Student: The target is a CobQ/CobB/MinD/ParA nucleotide binding domain-containing protein from a Clostridiales bacterium. Its site is mostly helical, with some loops.

Target sequence: MAADKHFFAPAGDKRLFIIVGAFGSGKTEFALNLALSLAGQGRPAALADLDLVNPYFRSREKSGMLEICGVKMIAPEGALRNADLPSIPPALPRLIYDKKTAGVVDVGGDRTGARVLAAYARDILKQDPSVWYVFNRSRYDNARNDAALTSLKQIEVSCGLRVNGIVHNTHLMGDTTAATVLWGFEAAKRLSELAGMPLVCHCARRDLIDELQTLSPLFPMTLYMNRPWEDG

Starting binder, an 85-residue minibinder: GSYSPEDRKFASLLVDYLLNHQGKLMKISDEDFEKYPELRRAYRRFQRALRRAKRNISEETMAEAKRARREFMREYRKFKRRKRR

Modelled complex:
């Protein structure tokens, strides 16, 4: 990242951010926080939610609320849920080519989102994309670094894009402590070395940030979609 | 209108984000606000609309916040263009 400051901010000259990772890594939460950060820079911003199994942002109410924050929501239409092949919403190719809009593409955990990206891989590559793998040491697929590298490489094959950064997002949902994040950092650092690509940022809930000042850059996150089962 | 409990919680978190964190990312200094009073006034109106929404999440208060944001962003874009000169 350009600034040597302690907190992560997306680079102003980067427009298209492709967010990948194993199921449960926190991709969707990170993607939303990133989109809000881009809008916070005063940029036109969009979030494309390609999670066809668990579309978090399809309701008119949530989409309207995100627009208050400056984030346009792009999601698959209902027909995609029942089709053998993905139906690409028209707003997605428009986002790929719209040089004025900062776009965050959250690739769902299933193969359908990856196939949508693969269909546009050449056009996405022309936009100099950030392709970031979200790493969570607490997930089975990320528990060992060789498994995490395998997961990362399998995603590259599926979507036709090369990963170029690692987002450290080790968490236990509501049970995350600063020690959890530091424990994850040890593995994230090794994955960065093994994969030959940088650690983009270290994500943590905002209430943990003061205890994590040895990590840089930090990305303070709000958990917007976690804990429906914990709120009951 | 009224929001479901889930939607009210989601809106509340977004309003808190806008009130407490988004301004740091826009990098508008106190000197900038002094030099560009239309920007400062639009920013203060947006902040007030957000504080009202925080106290009472509703379709009315959220719509007010949306309008205030739109006005603020218009002034922000003018400010950014002038500052680049």
């Amino acid at each position: 990242m350009a600034a040597d400051k302690h907190f992560f901010a997306p680079a102003g000259d980067k427009r298209l951010f492709i967010i990948v990772g194993a199921f449960g890594s926190g991709k969707t939460e990170f993607a939303l926080n990133l989109a809000l950060s881009l809008a916070g820079q005063g940029r036109p911003a969009a979030l494309a939610d390609l999670d066809l199994v668990n579309p978090y942002f399809r309701s008119r109410e949530k989409s309207g609320m995100l627009e208050i924050c400056g984030v346009k929501m792009i999601a698959p239409e209902g027909a995609l849920r029942n089709a053998d092949l993905p139906s690409i919403p028209p707003a997605l190719p428009r986002l790929i080519y719209d040089k004025k809009t900062a776009g965050v593409v959250d690739v769902g955990g299933d193969r359908t989102g990856a196939r949508v990206l693969a269909a546009y891989a050449r056009d996405i590559l022309k936009q100099d994309p950030s392709v970031w793998y979200v790493f969570n040491r607490s997930r089975y697929d990320n528990a060992r670094n060789d498994a995490a590298l395998t997961s990362l490489k399998q995603i590259e094959v599926s979507c036709g894009l090369r990963v170029n950064g690692i987002v450290h997002n080790t968490h236990l949902m509501g049970d995350t402590t600063a020690a959890t994040v530091l424990w994850g950092f040890e593995a994230a650092k090794r994955l960065s070395e093994l994969a030959g690509m940088p650690l983009v940022c270290h994500c943590a809930r905002r209430d943990l940030i003061d205890e994590l000042q040895t990590l840089s850059p930090l990305f303070p996150m709000t958990l917007y979609m976690n804990r429906p089962w914990e709120d009951g | 209108g009224s929001y479901s409990p889930e939607d009210r919680k989601f809106a509340s978190l977004l309003v808190d984000y806008l009130l407490n964190h988004q301004g740091k990312l826009m990098k508008i200094s106190d000197e900038d606000f002094e030099k560009y009073p239309e920007l400062r006034r639009a920013y203060r109106r947006f902040q007030r609309a957000l504080r009202r929404a925080k106290r009472n999440i509703s379709e009315e208060t959220m719509a007010e916040a949306k309008r205030a944001r739109r006005e603020f962003m218009r002034e922000y874009r003018k400010f950014k263009r002038r500052k680049r000169r």

Tutor: Every structure and binding outcome here is computed, not measured. The binder's first and fourth helices face a surface including the target's L36, K62, M65, I68 and Y224. Each trial alters the parent, the best design so far. Swapped residues are the binder's, and the partners they touch are the target's.

Student: Trial 1 makes K9A, F10Y, H21F and L25I. K9 has no stable partner, F10 nestles among L32, F57, K62, M65, L66 and Y224, H21 hydrogen-bonds to R206, and L25 meets S37 and G40. Is this an improvement?

Tutor: No, it's a large predicted step backward. No reliable binding pose emerges. A hydroxyl may fit poorly in F10's largely hydrophobic pocket, but no swap is isolated.

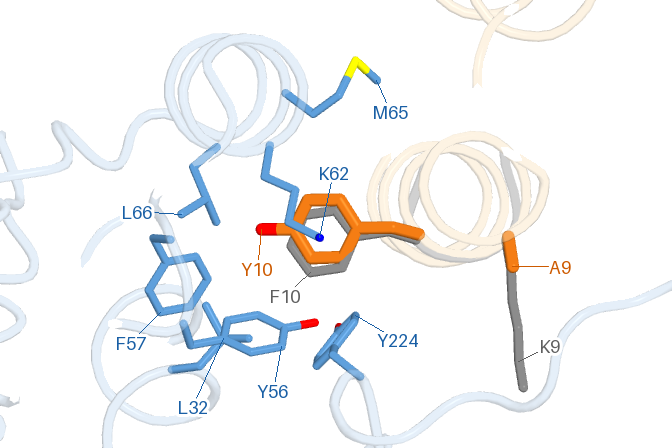
F10Y and K9A near target L32, F57, M65 and Y224, with old side chains gray, new ones orange and target residues blue. Throughout, dashed lines are the polar contacts of just the one model drawn; a bond that most other predictions lack is treated as absent in the text.

Student: Trial 2 makes S2N and Y3F in the opening loop. S2 has no regular contact, and Y3 rests on E61 and M65. How does predicted affinity change?

Tutor: It falls. N2 grazes E61 and F3 keeps the tyrosine's partners, so the contacts don't explain the drop.

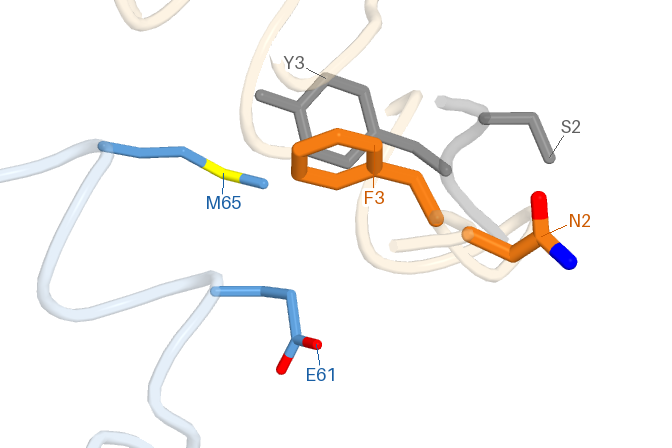
Y3F and S2N with target E61 and M65.

Student: Trial 3 makes F10I, A11L, L25M and Y76P. F10 fills its pocket, A11 touches M65, L25 meets S37 and G40, and Y76 hydrogen-bonds to Q41's backbone. Is binding strength sacrificed?

Tutor: Yes, heavily, in the prediction, and the pose is uncertain. Isoleucine may not fill an aromatic ring's space, and proline could disrupt the fourth helix.

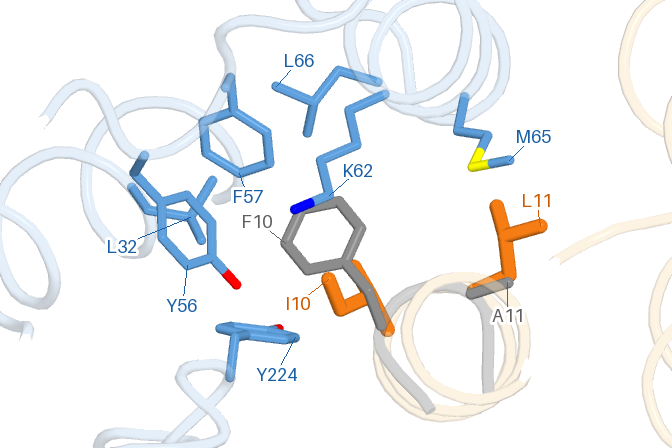
F10I and A11L with target F57, K62, M65 and Y224.

Student: Trial 4 makes Y3F, L13D, K66A and M73I. Y3 rests on E61 and M65, L13 on T222 and Y224, and M73 on G42, while K66 forms a salt bridge with E67. Does it beat the parent?

Tutor: No, it's predicted to be worse. F3 keeps its partners, but D13 loses T222, A66 loses the bridge, and I73 hardly reaches G42. Those losses may outweigh new hydrogen bonds from binder Q22 and R69 to the target's backbone.

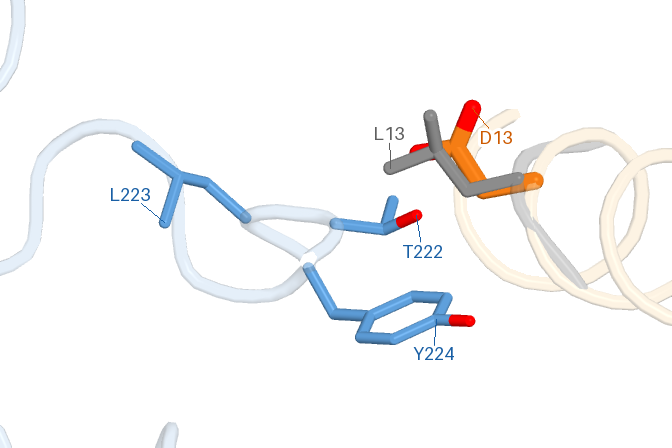
L13D with target T222, L223 and Y224.

Student: Trial 5 makes L14K and H21Q. L14 lies among L36, M65, L66, C69 and Y224, and H21 bonds to R206. What happens to affinity?

Tutor: Predicted affinity falls steeply, with no trustworthy pose. Burying a charge among hydrophobic neighbors is a likely cost, though H21Q may contribute.

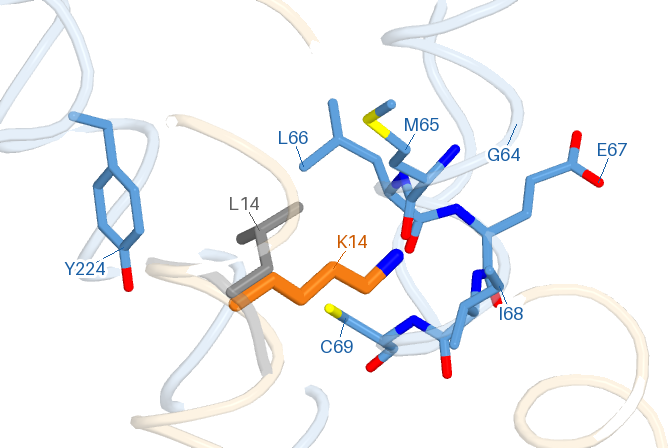
L14K laid onto the parent's pose, near target M65, L66, C69 and Y224.

Student: Trial 6 makes D7N and M62Y. D7 forms a salt bridge with K62 but sits near the like-charged E61, and M62 leans on I68. Does this cost strength?

Tutor: Yes, a great deal is predicted to go. N7 trades the bridge for a hydrogen bond, and Y62 reaches G64, M65 and E61's backbone. Binder Y3 and F10 lose M65, so the bulky tyrosine may be displacing the first helix.

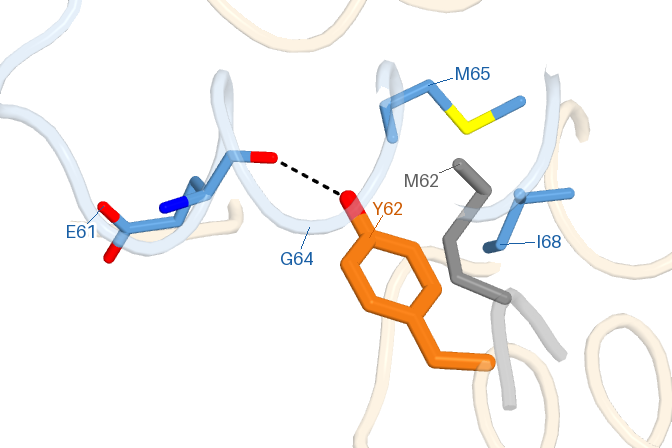
M62Y with target E61, G64, M65 and I68, the old binder laid onto the new pose.

Student: Trial 7 makes Y3F and L13E. Again, Y3 touches E61 and M65, and L13 touches T222 and Y224. Is it an improvement?

Tutor: No, it's modelled as far worse. F3 loses M65, and E13 keeps only Y224. An acid may suit this spot poorly, but both acidic variants also carry Y3F.

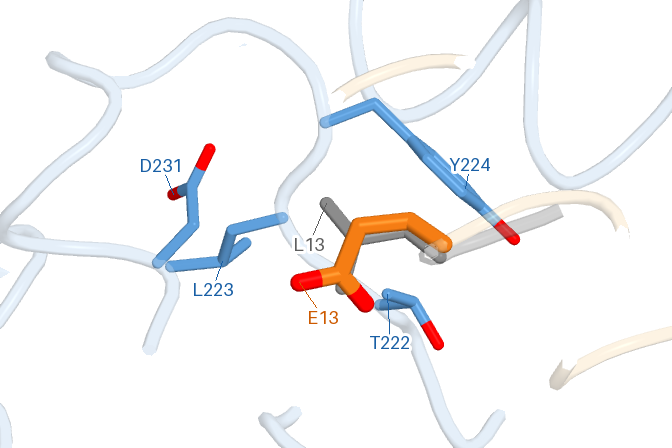
L13E with target T222, L223, Y224 and D231.

Student: Trial 8 makes F10Y, Q22E, R69Q and M73E. F10 occupies its pocket, Q22 touches G40, R69 hydrogen-bonds to I68's backbone, and M73 covers G42. Where does predicted affinity go?

Tutor: Sharply down, without a dependable pose. Tyrosine at 10 is again suspect, although the shift toward negative charge could matter too.

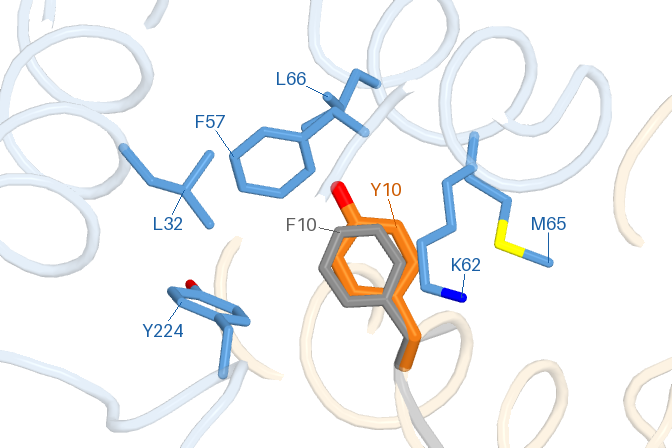
F10Y laid onto the parent's pose, among target L32, F57, M65 and Y224.

Student: Trial 9 makes F10G and L13A. Both old residues touch Y224, F10 from its pocket and L13 alongside T222. Is strength sacrificed?

Tutor: Yes, the predicted loss is large, and no convincing pose remains. Both swaps strip hydrophobic surface, and glycine probably loosens the helix too.

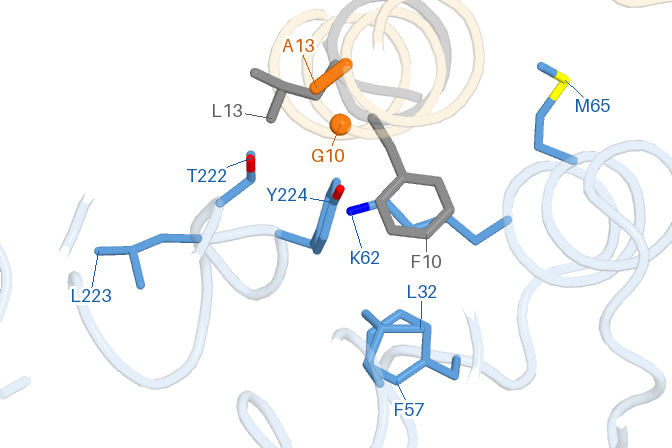
F10G and L13A with target F57, M65, T222 and Y224.

Student: Trial 10 makes A11L, L13K, Y17S and M62L. A11 touches M65, L13 touches T222 and Y224, Y17 lies against R206 and bonds to L36's backbone, and M62 leans on I68. Does it improve on the parent?

Tutor: Yes, it's a predicted improvement, and all four swaps carry forward. L11 rests on M65, and L62 spans M65 and I68. K13 lies along Y224 and hydrogen-bonds to L223's backbone, while S17 bonds to Y224. Leucines on the hydrophobic patch and polar groups by the loop plausibly help, but the credit belongs to the set.

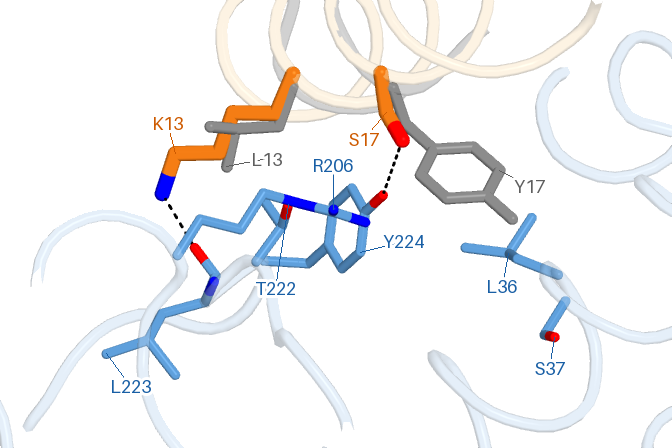
L13K and Y17S with target L36, R206, L223 and Y224.

Student: Trial 11 makes L18F and E59D in this new parent. L18 touches C69, and E59 has no lasting partner. How does affinity respond?

Tutor: Predicted affinity rises, and both swaps are kept. Neither new residue holds a steady target contact, but binder Q22, L25 and M26 gain contacts with L36, S37 and G40, respectively. The benefit may be indirect, through how the first helix settles.

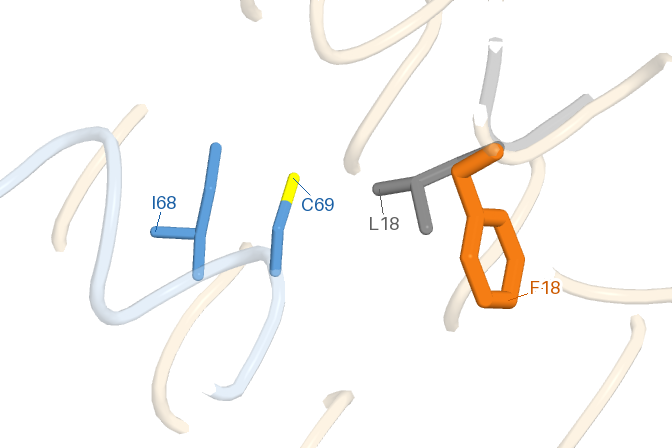
L18F with target I68 and C69.

Student: Trial 12 makes L14I, H21A, Q22R and M73I. L14 sits in its hydrophobic cluster, H21 touches R206, Q22 touches L36, and M73 covers G42. Is strength given up?

Tutor: Yes, much of it, as modelled. I14 retains only C69 and Y224, and the other new residues lose steady contact. The damage is probably spread across positions.

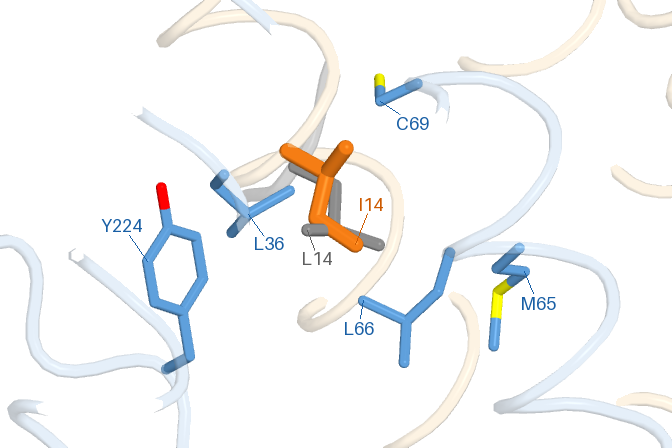
L14I with target L36, M65, L66, C69 and Y224.

Student: Trial 13 makes L14I and S17D. L14 has those same neighbors, and S17 bonds to Y224. Is this better?

Tutor: No, it's predicted to be on par, so the parent stays. I14 loses L36 and L66, while D17 forms a salt bridge with R206 and hydrogen-bonds to T222 and Y224. Polar gains may offset poorer packing.

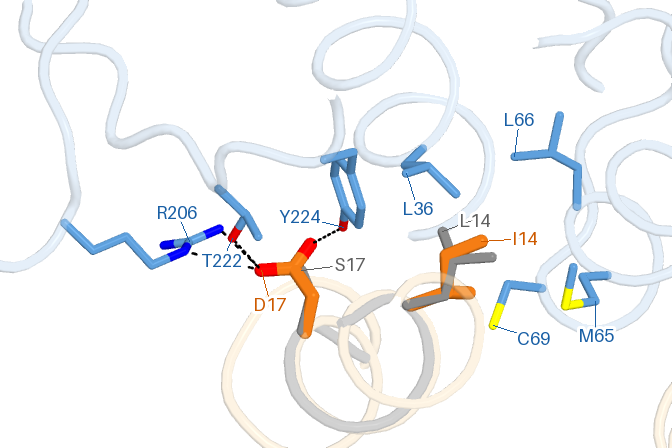
L14I and S17D with target L36, M65, R206, T222 and Y224.

Student: Trial 14 makes D7T, K9L, H21Y and Q22K. D7 pairs with K62, K9 brushes N226, D231 and G232, H21 touches R206, and Q22 touches L36. What is the effect on affinity?

Tutor: Predicted affinity drops a long way. T7 lacks the salt bridge, L9 only skims N226, and Y21 and K22 find no stable partner. Binder F10 also loses L32, suggesting a less snug fit overall.

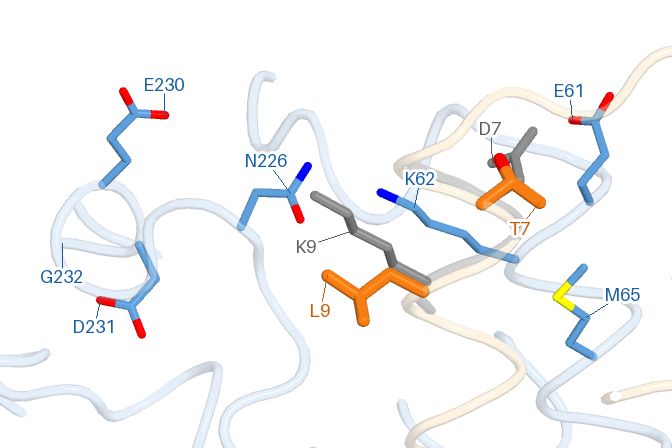
D7T and K9L with target K62, M65, N226 and D231.

Student: Trial 15 makes Q22S and K66A. Q22 touches L36, and K66 lies on G64 and I68 while pairing with E67. Does binding suffer?

Tutor: Yes, severely, by prediction. S22 just brushes G40, A66 scarcely reaches I68, and the bridge is gone. Both side chains seem too short for the old contacts.

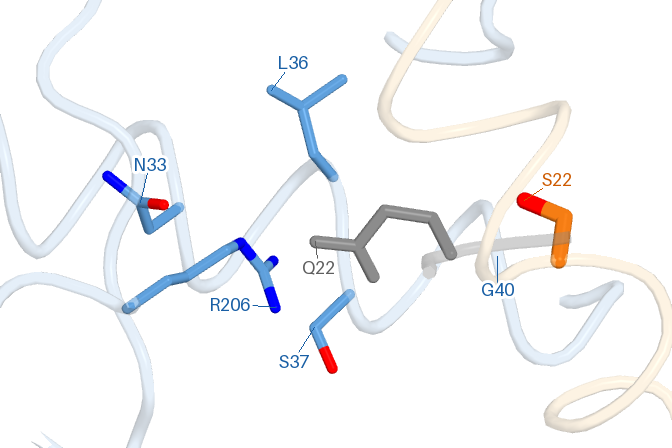
Q22S with target L36, S37 and G40.

Student: Trial 16 makes K9R, K13E, Q22S and Y76W. K9 brushes N226, D231 and G232, K13 bonds to L223's backbone, Q22 touches L36, and Y76 grazes Q41 and G42. Is it an improvement?

Tutor: No, it's a predicted step backward. R9 bonds to Y224's backbone and W76 rests on G42, but E13 loses the L223 bond and S22 loses L36. Unlike lysine, glutamate normally cannot donate a hydrogen bond to a backbone carbonyl, which may contribute.

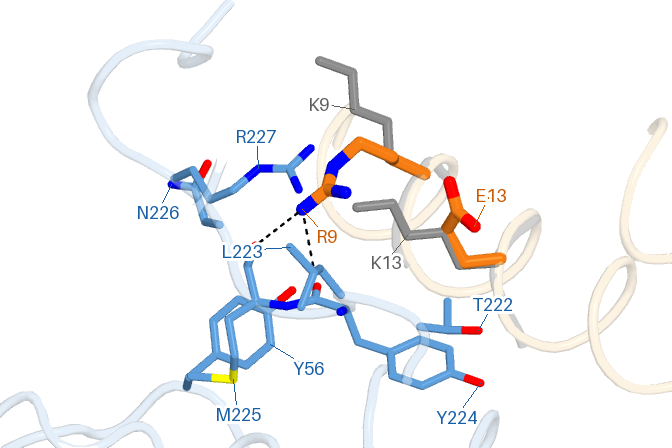
K9R and K13E with target T222, L223, Y224 and N226.

Student: Which design is best overall, and what does this target want?

Tutor: Trial 11's design, carrying A11L, L13K, Y17S, L18F, E59D and M62L. It is predicted to bind better than the start, with a confidently modelled interface.

Final sequence: GSYSPEDRKFLSKLVDSFLNHQGKLMKISDEDFEKYPELRRAYRRFQRALRRAKRNISDETLAEAKRARREFMREYRKFKRRKRR

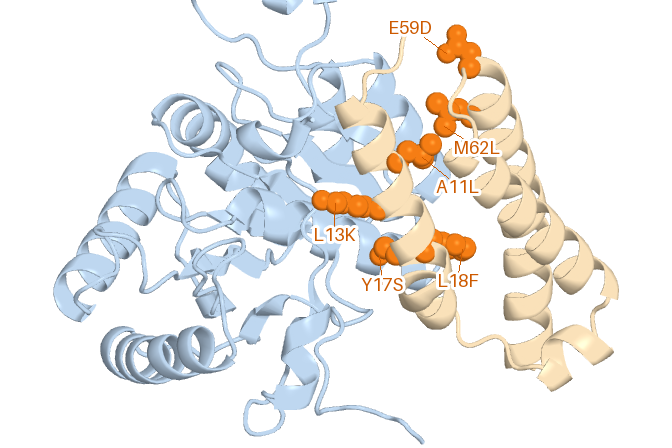
The final complex, with the target pale blue, the binder pale orange and side chains that differ from the start as orange spheres.

Tutor: The predictions favor a hydrophobic center, with binder F10 and L14 between the target's M65, L66 and Y224, and leucines at 11 and 62 covering M65 and I68. Around it, they favor binder D7 paired with K62, binder K66 with E67, and hydrogen bonding from 13 and 17 to the L223–Y224 loop. Binder H21, Q22 and M73 hold the edges at R206, L36 and G42.

They disfavor replacing F10, a charge at 14, acids at 13, tyrosine at 62, and short side chains at 22 and 66. Since the swaps always come in groups, each of these preferences remains an inference.